Engineer: This site mixes exposed hydrocarbon with glutamines, charged side chains and glycines that leave the backbone open. How does a binder cover the greasy parts while satisfying the polar groups beside them? The target is a Hanseniaspora protein containing a ribonucleases P/MRP subunit Pop8-like domain, and the binder is an 84-residue minibinder.

Target: MRSDDWYIYKLKLSTMTMEDSDIVIDDITWKQFIIQALGKTHGLFGQGVEQHILDTKKILIAEEYMNIAYVQVSKIDDKVFGNAINTYINYSLIDDKPLVCTVLQKTDEFEKLEVNEEEKLWKKKLLEKLEEQ

Starting design: GILKKIEGLMYDFSLFAFRVEKSGNPTDAQVGYLRSILSEIDFYLQEYKAKHPGDPVLAYLQKVYDNFQRKADELQAEVERANQ

Co-folded model of the target and the binder:
Amino acid sequence: MRSDDWYIYKLKLSTMTMEDSDIVIDDITWKQFIIQALGKTHGLFGQGVEQHILDTKKILIAEEYMNIAYVQVSKIDDKVFGNAINTYINYSLIDDKPLVCTVLQKTDEFEKLEVNEEEKLWKKKLLEKLEEQ
Amino acid sequence: GILKKIEGLMYDFSLFAFRVEKSGNPTDAQVGYLRSILSEIDFYLQEYKAKHPGDPVLAYLQKVYDNFQRKADELQAEVERANQ
Repeated sequence: MRSDDWYIYKLKLSTMTMEDSDIVIDDITWKQFIIQALGKTHGLFGQGVEQHILDTKKILIAEEYMNIAYVQVSKIDDKVFGNAINTYINYSLIDDKPLVCTVLQKTDEFEKLEVNEEEKLWKKKLLEKLEEQ
Repeated sequence: GILKKIEGLMYDFSLFAFRVEKSGNPTDAQVGYLRSILSEIDFYLQEYKAKHPGDPVLAYLQKVYDNFQRKADELQAEVERANQ
């Protein structure tokens, strides 16, 4: 399925240390990171960006546990969202550790969204939900 | 100024609406609080419009407000289904 209106971002948050495998970033912390990134980099125009967190997880990728979020972003707001996520460093949400966001994948084609074996049921259910819209 | 207040209210709405959504059990009180944030945004939007009626930012602010109202409506529908 290809969307005319949105992208899905697969995002990773990390401190770039061995502690990342022990750190759990819950969905509220992910949301705070995203809206703080948007507000810090773009102010009022960042806070109006249409973005929806589809899920947050700690999953195994290449034998490393990673804190992942899947975020749906309106194509209209993509430049603002992408710039915010790629440039913002947070120093407050996990003690004073620098949190950096990495875009692992960005796609407007749901079928191309790469997931691990544990996520295949989740991806199937999400597709059914999106097709009902 | 007025726009900074609106920016803060938009932040508050976004975070609280997300918390309500993730709870999976929205309540009338929670949606009411979201509506109160929207009422404040509207108040400051109208104040800004009176002082700067031709500013193109007004169309942007109206769009964001409408999107947030749509989100509140979605959460209200969940409350109503839970009350059946």

Analyst: The binder meets the site with helices 1 and 3. Structures and outcomes alike are computed views of that interface, not laboratory measurements. Each variant is compared with the working design, the best so far.

Engineer: Binder L3, early in helix 1, rests against target L44. What does L3I do?

Analyst: Predicted affinity decreases, so leucine stays. I3 still touches L44, and the contacts alone don't explain the difference.

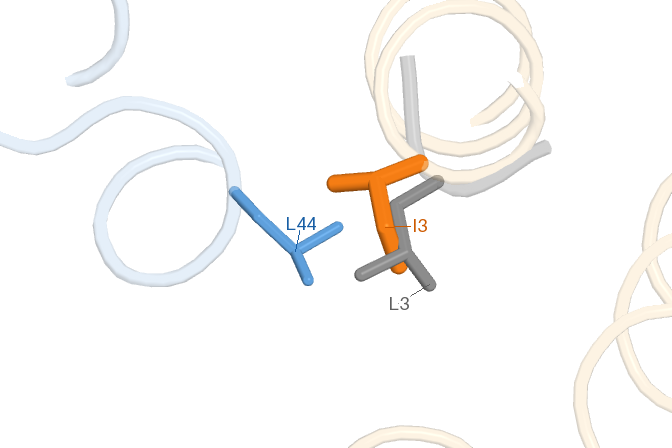
L3I beside target L44, with the old side chain gray, the new one orange and the target's residues blue. The close-ups each come from a single predicted structure, whose polar contacts are dashed; only those that persist from model to model count as bonds in the text.

Engineer: Farther along that helix, binder K22 forms a salt bridge with target D27. How does K22D fare?

Analyst: It is predicted to weaken binding greatly, and no reliable bound arrangement emerges. Reversing the charge probably turns attraction to D27 into repulsion.

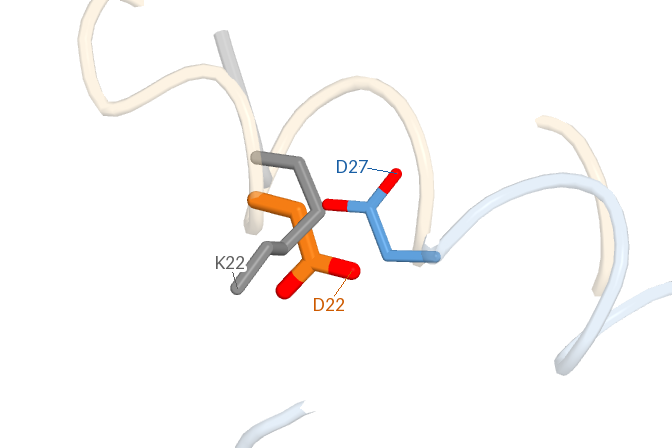
K22D overlaid on the earlier pose, with target D27.

Engineer: Binder E7, in helix 1, lies against target G43 and L44. What about E7H?

Analyst: The change is predicted to be very harmful. The binder's placement becomes uncertain, though one possibility is that a rigid ring fits poorly so near the target's backbone.

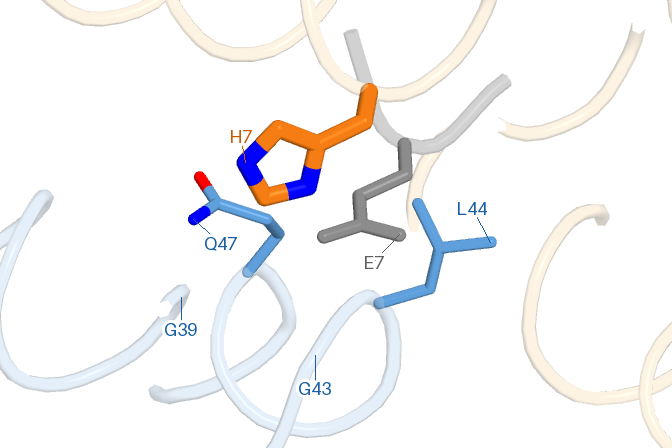
E7H with target G39, G43, L44 and Q47.

Engineer: A turn away, binder M10 contacts target L44 and Q47. What happens with M10S?

Analyst: Predicted affinity decreases sharply, leaving no trustworthy pose. Serine is short and polar, so it presumably cannot fill the space that methionine occupies.

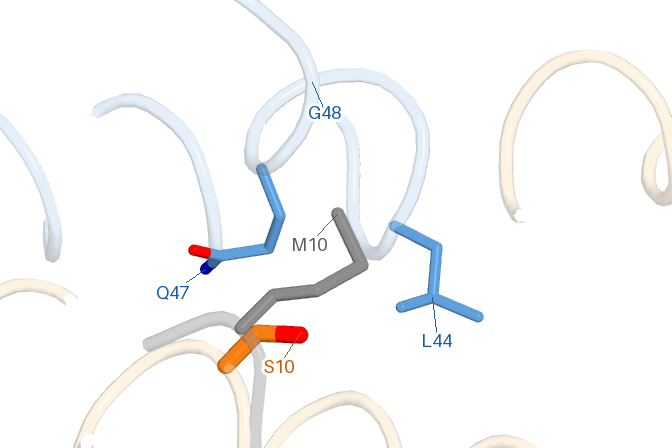
M10S with target L44, Q47 and G48.

Engineer: Binder S14, midway along helix 1, only grazes target K31, I35 and Q47. And S14Q?

Analyst: That is predicted to strengthen binding, and it joins the working design. Q14 lies against I35 and hydrogen bonds to the backbone and side chain of Q47, while binder L15 loses touch with I35. The longer side chain probably bridges a gap that serine cannot.

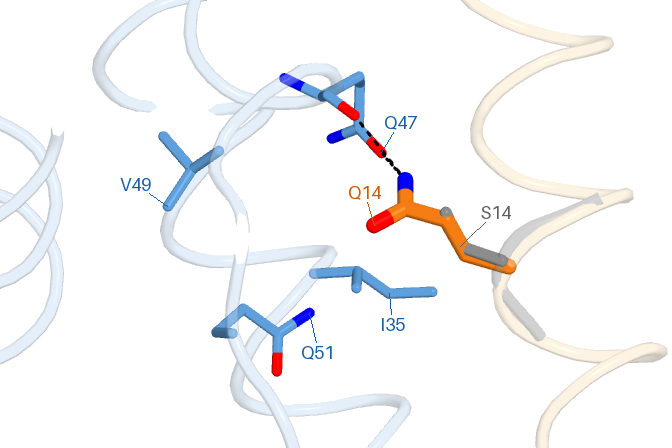
S14Q with target I35, Q47, V49 and Q51.

Engineer: Back at binder E7, next to target G43 and L44, what does E7F give?

Analyst: It is predicted to be strongly deleterious, and the complex cannot be modelled with confidence. As with histidine, a ring may be too bulky here.

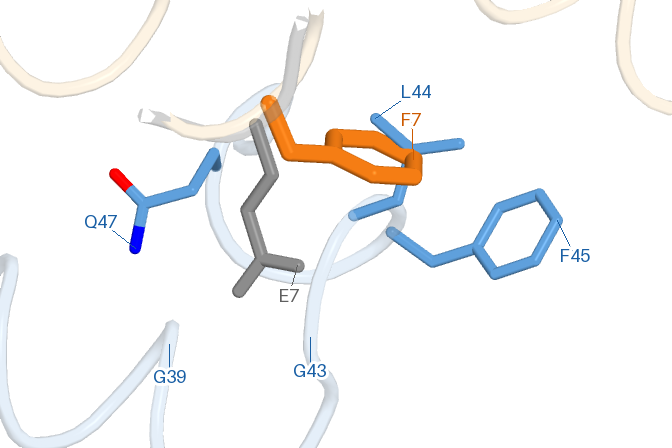
E7F superimposed on the earlier pose, with target G39, G43, L44, F45 and Q47.

Engineer: And E7Q, at that same contact with target G43 and L44?

Analyst: Predicted affinity increases, and the change is carried forward. Q7 keeps those contacts and hydrogen bonds to the backbone of target G39 and L44 and to the Q47 side chain, which binder Q14 releases. Glutamine has nearly glutamate's shape but is neutral and can donate hydrogen bonds. That likely suits exposed backbone better than a charge or a ring does.

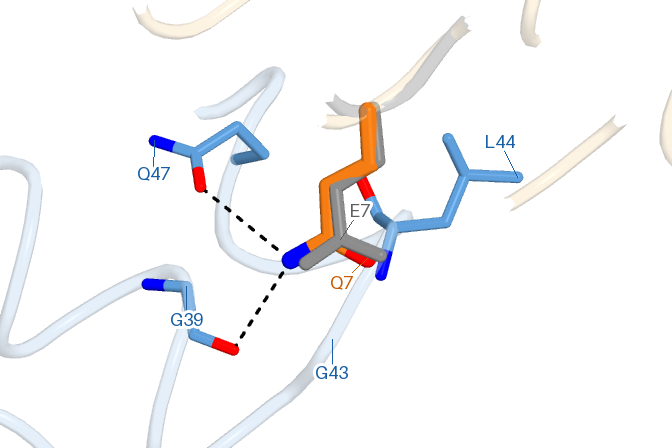
E7Q with target G39, G43, L44 and Q47.

Engineer: Binder F18, in helix 1, nestles among target D27, I28, K31 and I53. What follows from F18N?

Analyst: Predicted affinity decreases steeply, with no dependable placement for the binder. A small amide probably cannot replace the ring's broad contact with the isoleucines and the hydrocarbon stem of K31.

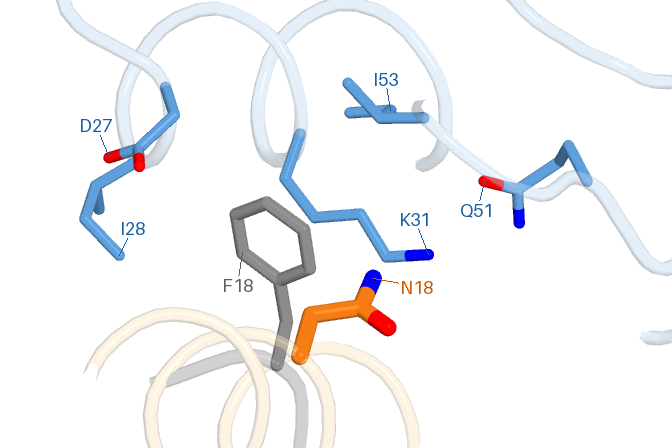
F18N laid over the earlier pose, with target D27, I28, K31, Q51 and I53.

Engineer: On helix 3, binder V64 sits against target G48. How does V64L compare?

Analyst: It is predicted to weaken binding substantially. L64 reaches target Q47 as well as G48, and binder Q14 regains its bond to the Q47 side chain. However, binder Q7 loses its bonds to Q47 and the L44 backbone, and binder M10 leaves L44. The extra bulk seems to disturb the neighboring network.

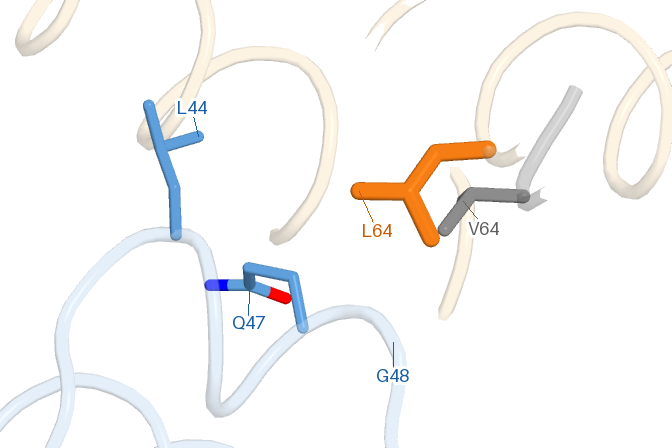
V64L with target L44, Q47 and G48.

Engineer: Binder Y11, in helix 1, covers target I35, Q36 and Q47 and hydrogen bonds to Q36. What about Y11N?

Analyst: This is predicted to be highly deleterious. N11 touches I35 and bonds to Q47 but no longer reaches Q36. Binder Q14, L15 and V64 gain contacts, while Q7 and M10 suffer the same losses as with V64L. The gains apparently cannot make up for the missing ring and the rearranged bonds.

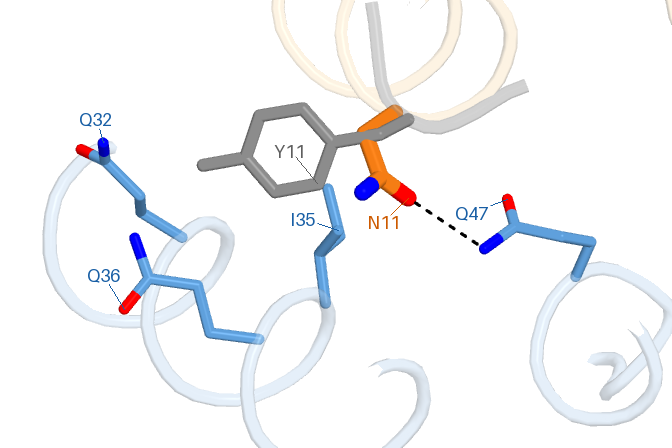
Y11N with target Q32, I35, Q36 and Q47.

Engineer: Binder Y60, in helix 3, leans on target L44 and F45 and hydrogen bonds to the backbone of L44, F45 and G48. What does Y60M do?

Analyst: Predicted affinity decreases greatly. Methionine preserves the packing but has no hydroxyl for those backbone bonds. Binder Q7 also loses its hydrogen bonds to the target, although Q14 recovers its bond to the Q47 side chain. This suggests that hydrophobic contact alone is insufficient here.

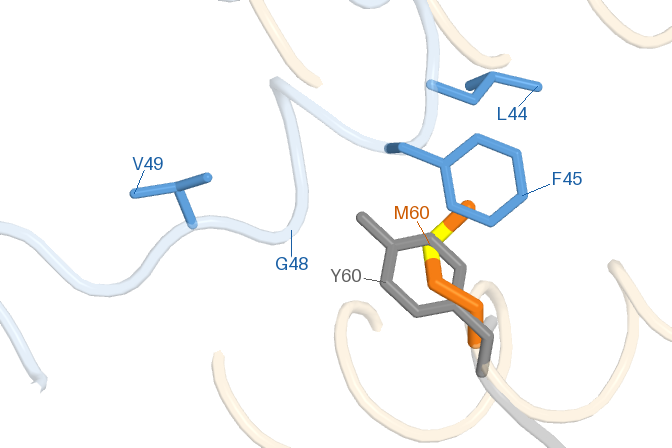
Y60M with target L44, F45, G48 and V49.

Engineer: Next door, binder L61 touches target L44. What is the result of L61F?

Analyst: It is predicted to be severely harmful, and the binding geometry is left unresolved. The larger, stiffer side chain may crowd the binder residues gathered around L44.

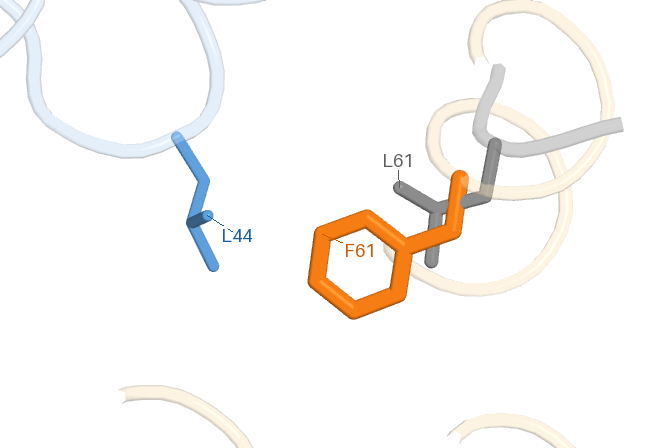
L61F beside target L44.

Engineer: Binder N67, in helix 3, contacts target E50 and hydrogen bonds to it. How about N67R?

Analyst: The change is predicted to be beneficial and enters the working design. R67 still lies against E50 but now hydrogen bonds to the backbone of target G48. Its reach probably helps, as may a positive charge near E50, though no salt bridge appears.

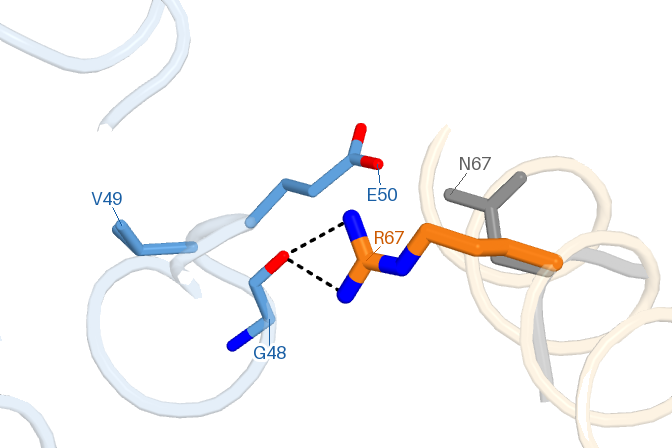
N67R with target G48, V49 and E50.

Engineer: Binder I6, in helix 1, scarcely reaches target L44. What happens with I6W?

Analyst: Predicted affinity decreases. W6 settles against L44, but binder L3 loses that contact. Binder Q7 also gives up its bonds to the L44 backbone and Q47, while Q14 bonds to the Q47 side chain again. Tryptophan seems to gain its place at its neighbors' expense.

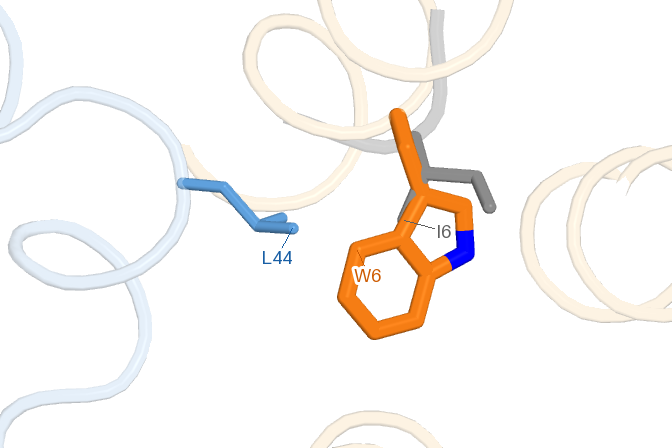
I6W beside target L44.

Engineer: Returning to binder F18, among target D27, I28, K31 and I53, what does F18W give?

Analyst: It is predicted to weaken binding, so phenylalanine remains. W18 keeps those partners and adds a hydrogen bond to the D27 backbone, and binder L15 now touches K31. The contacts don't account for the decline, although the larger ring might fit less comfortably.

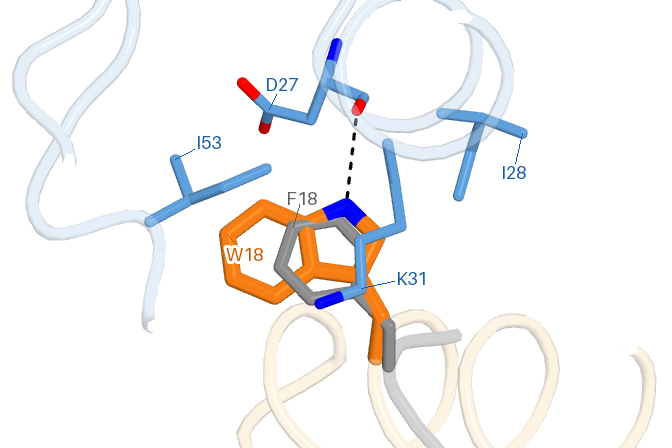
F18W with target D27, I28, K31 and I53.

Engineer: The adjacent binder residue, R19, lies against target I28. And R19M?

Analyst: That is predicted to be neutral, and the working design keeps arginine. M19 also touches I28, suggesting that this contact relies on the side chain's nonpolar length more than its charge.

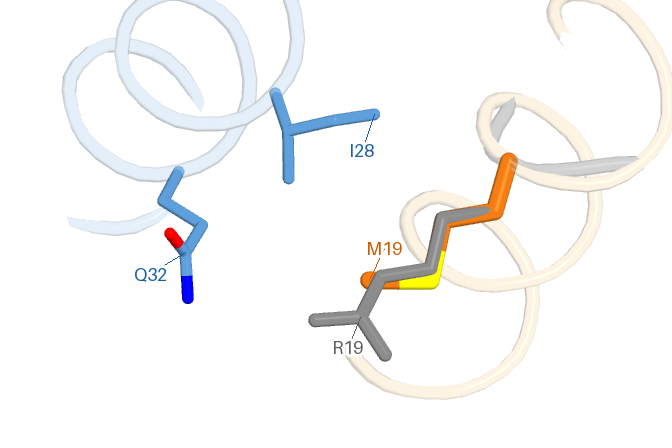
R19M with target I28 and Q32.

Engineer: At binder L61, which contacts target L44, how does L61V fare?

Analyst: It is predicted to be harmless but brings no clear gain, so leucine stays. V61 only brushes L44. Taken with L61F, this suggests that the position tolerates lost contact much better than added bulk.

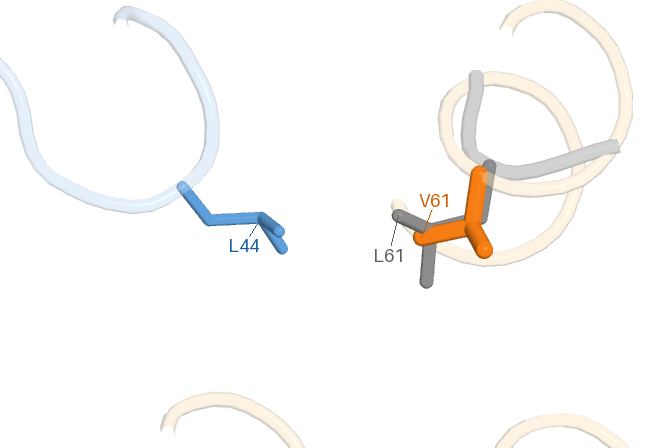
L61V beside target L44.

Engineer: What about F18V, where the binder's ring meets target D27, I28, K31 and I53?

Analyst: Predicted affinity decreases sharply, and no convincing pose remains. Valine is hydrophobic but probably too short to span the patch. With asparagine and tryptophan also falling behind, size and shape appear to matter alongside hydrophobicity.

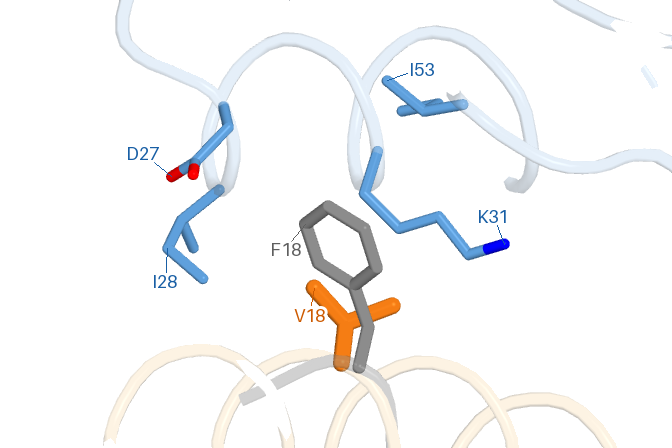
F18V overlaid on the earlier pose, with target D27, I28, K31 and I53.

Engineer: Which design ranks highest overall?

Analyst: The one carrying E7Q, S14Q and N67R. Its predicted affinity is far above that of the start, and its interface is modelled with confidence.

Final design: GILKKIQGLMYDFQLFAFRVEKSGNPTDAQVGYLRSILSEIDFYLQEYKAKHPGDPVLAYLQKVYDRFQRKADELQAEVERANQ

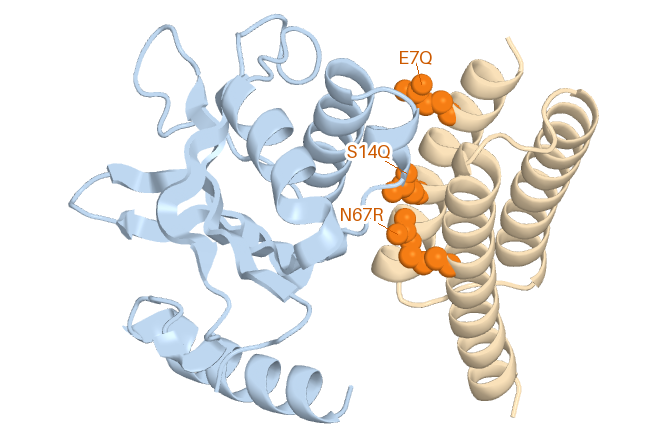
The whole final complex, with the target pale blue, the binder pale orange and the side chains that differ from the start as orange spheres.

Engineer: So what does this target want from a binder?

Analyst: The predictions favor hydrogen bond donors that reach the target's exposed backbone between G39 and G48. On the binder, that means glutamine at 7 and 14, tyrosine at 60 and arginine at 67, with Q14 also bonding to target Q51 in the final model. They also favor well-fitted packing around those bonds: binder M10 against target L44 and Q47, Y11 across I35 and Q36, and F18 on the patch around I28 and I53. Lysine is preferred to aspartate at binder position 22, beside target D27, although the final model shows contact there without a salt bridge.

Binder positions 19 and 61 show some latitude, accepting methionine and valine respectively. The predictions argue against rings at 7, small replacements at 10, 11 or 18, methionine at 60 and isoleucine at 3. They also disfavor extra bulk at 6, 18, 61 and 64, even where the larger side chain adds a contact.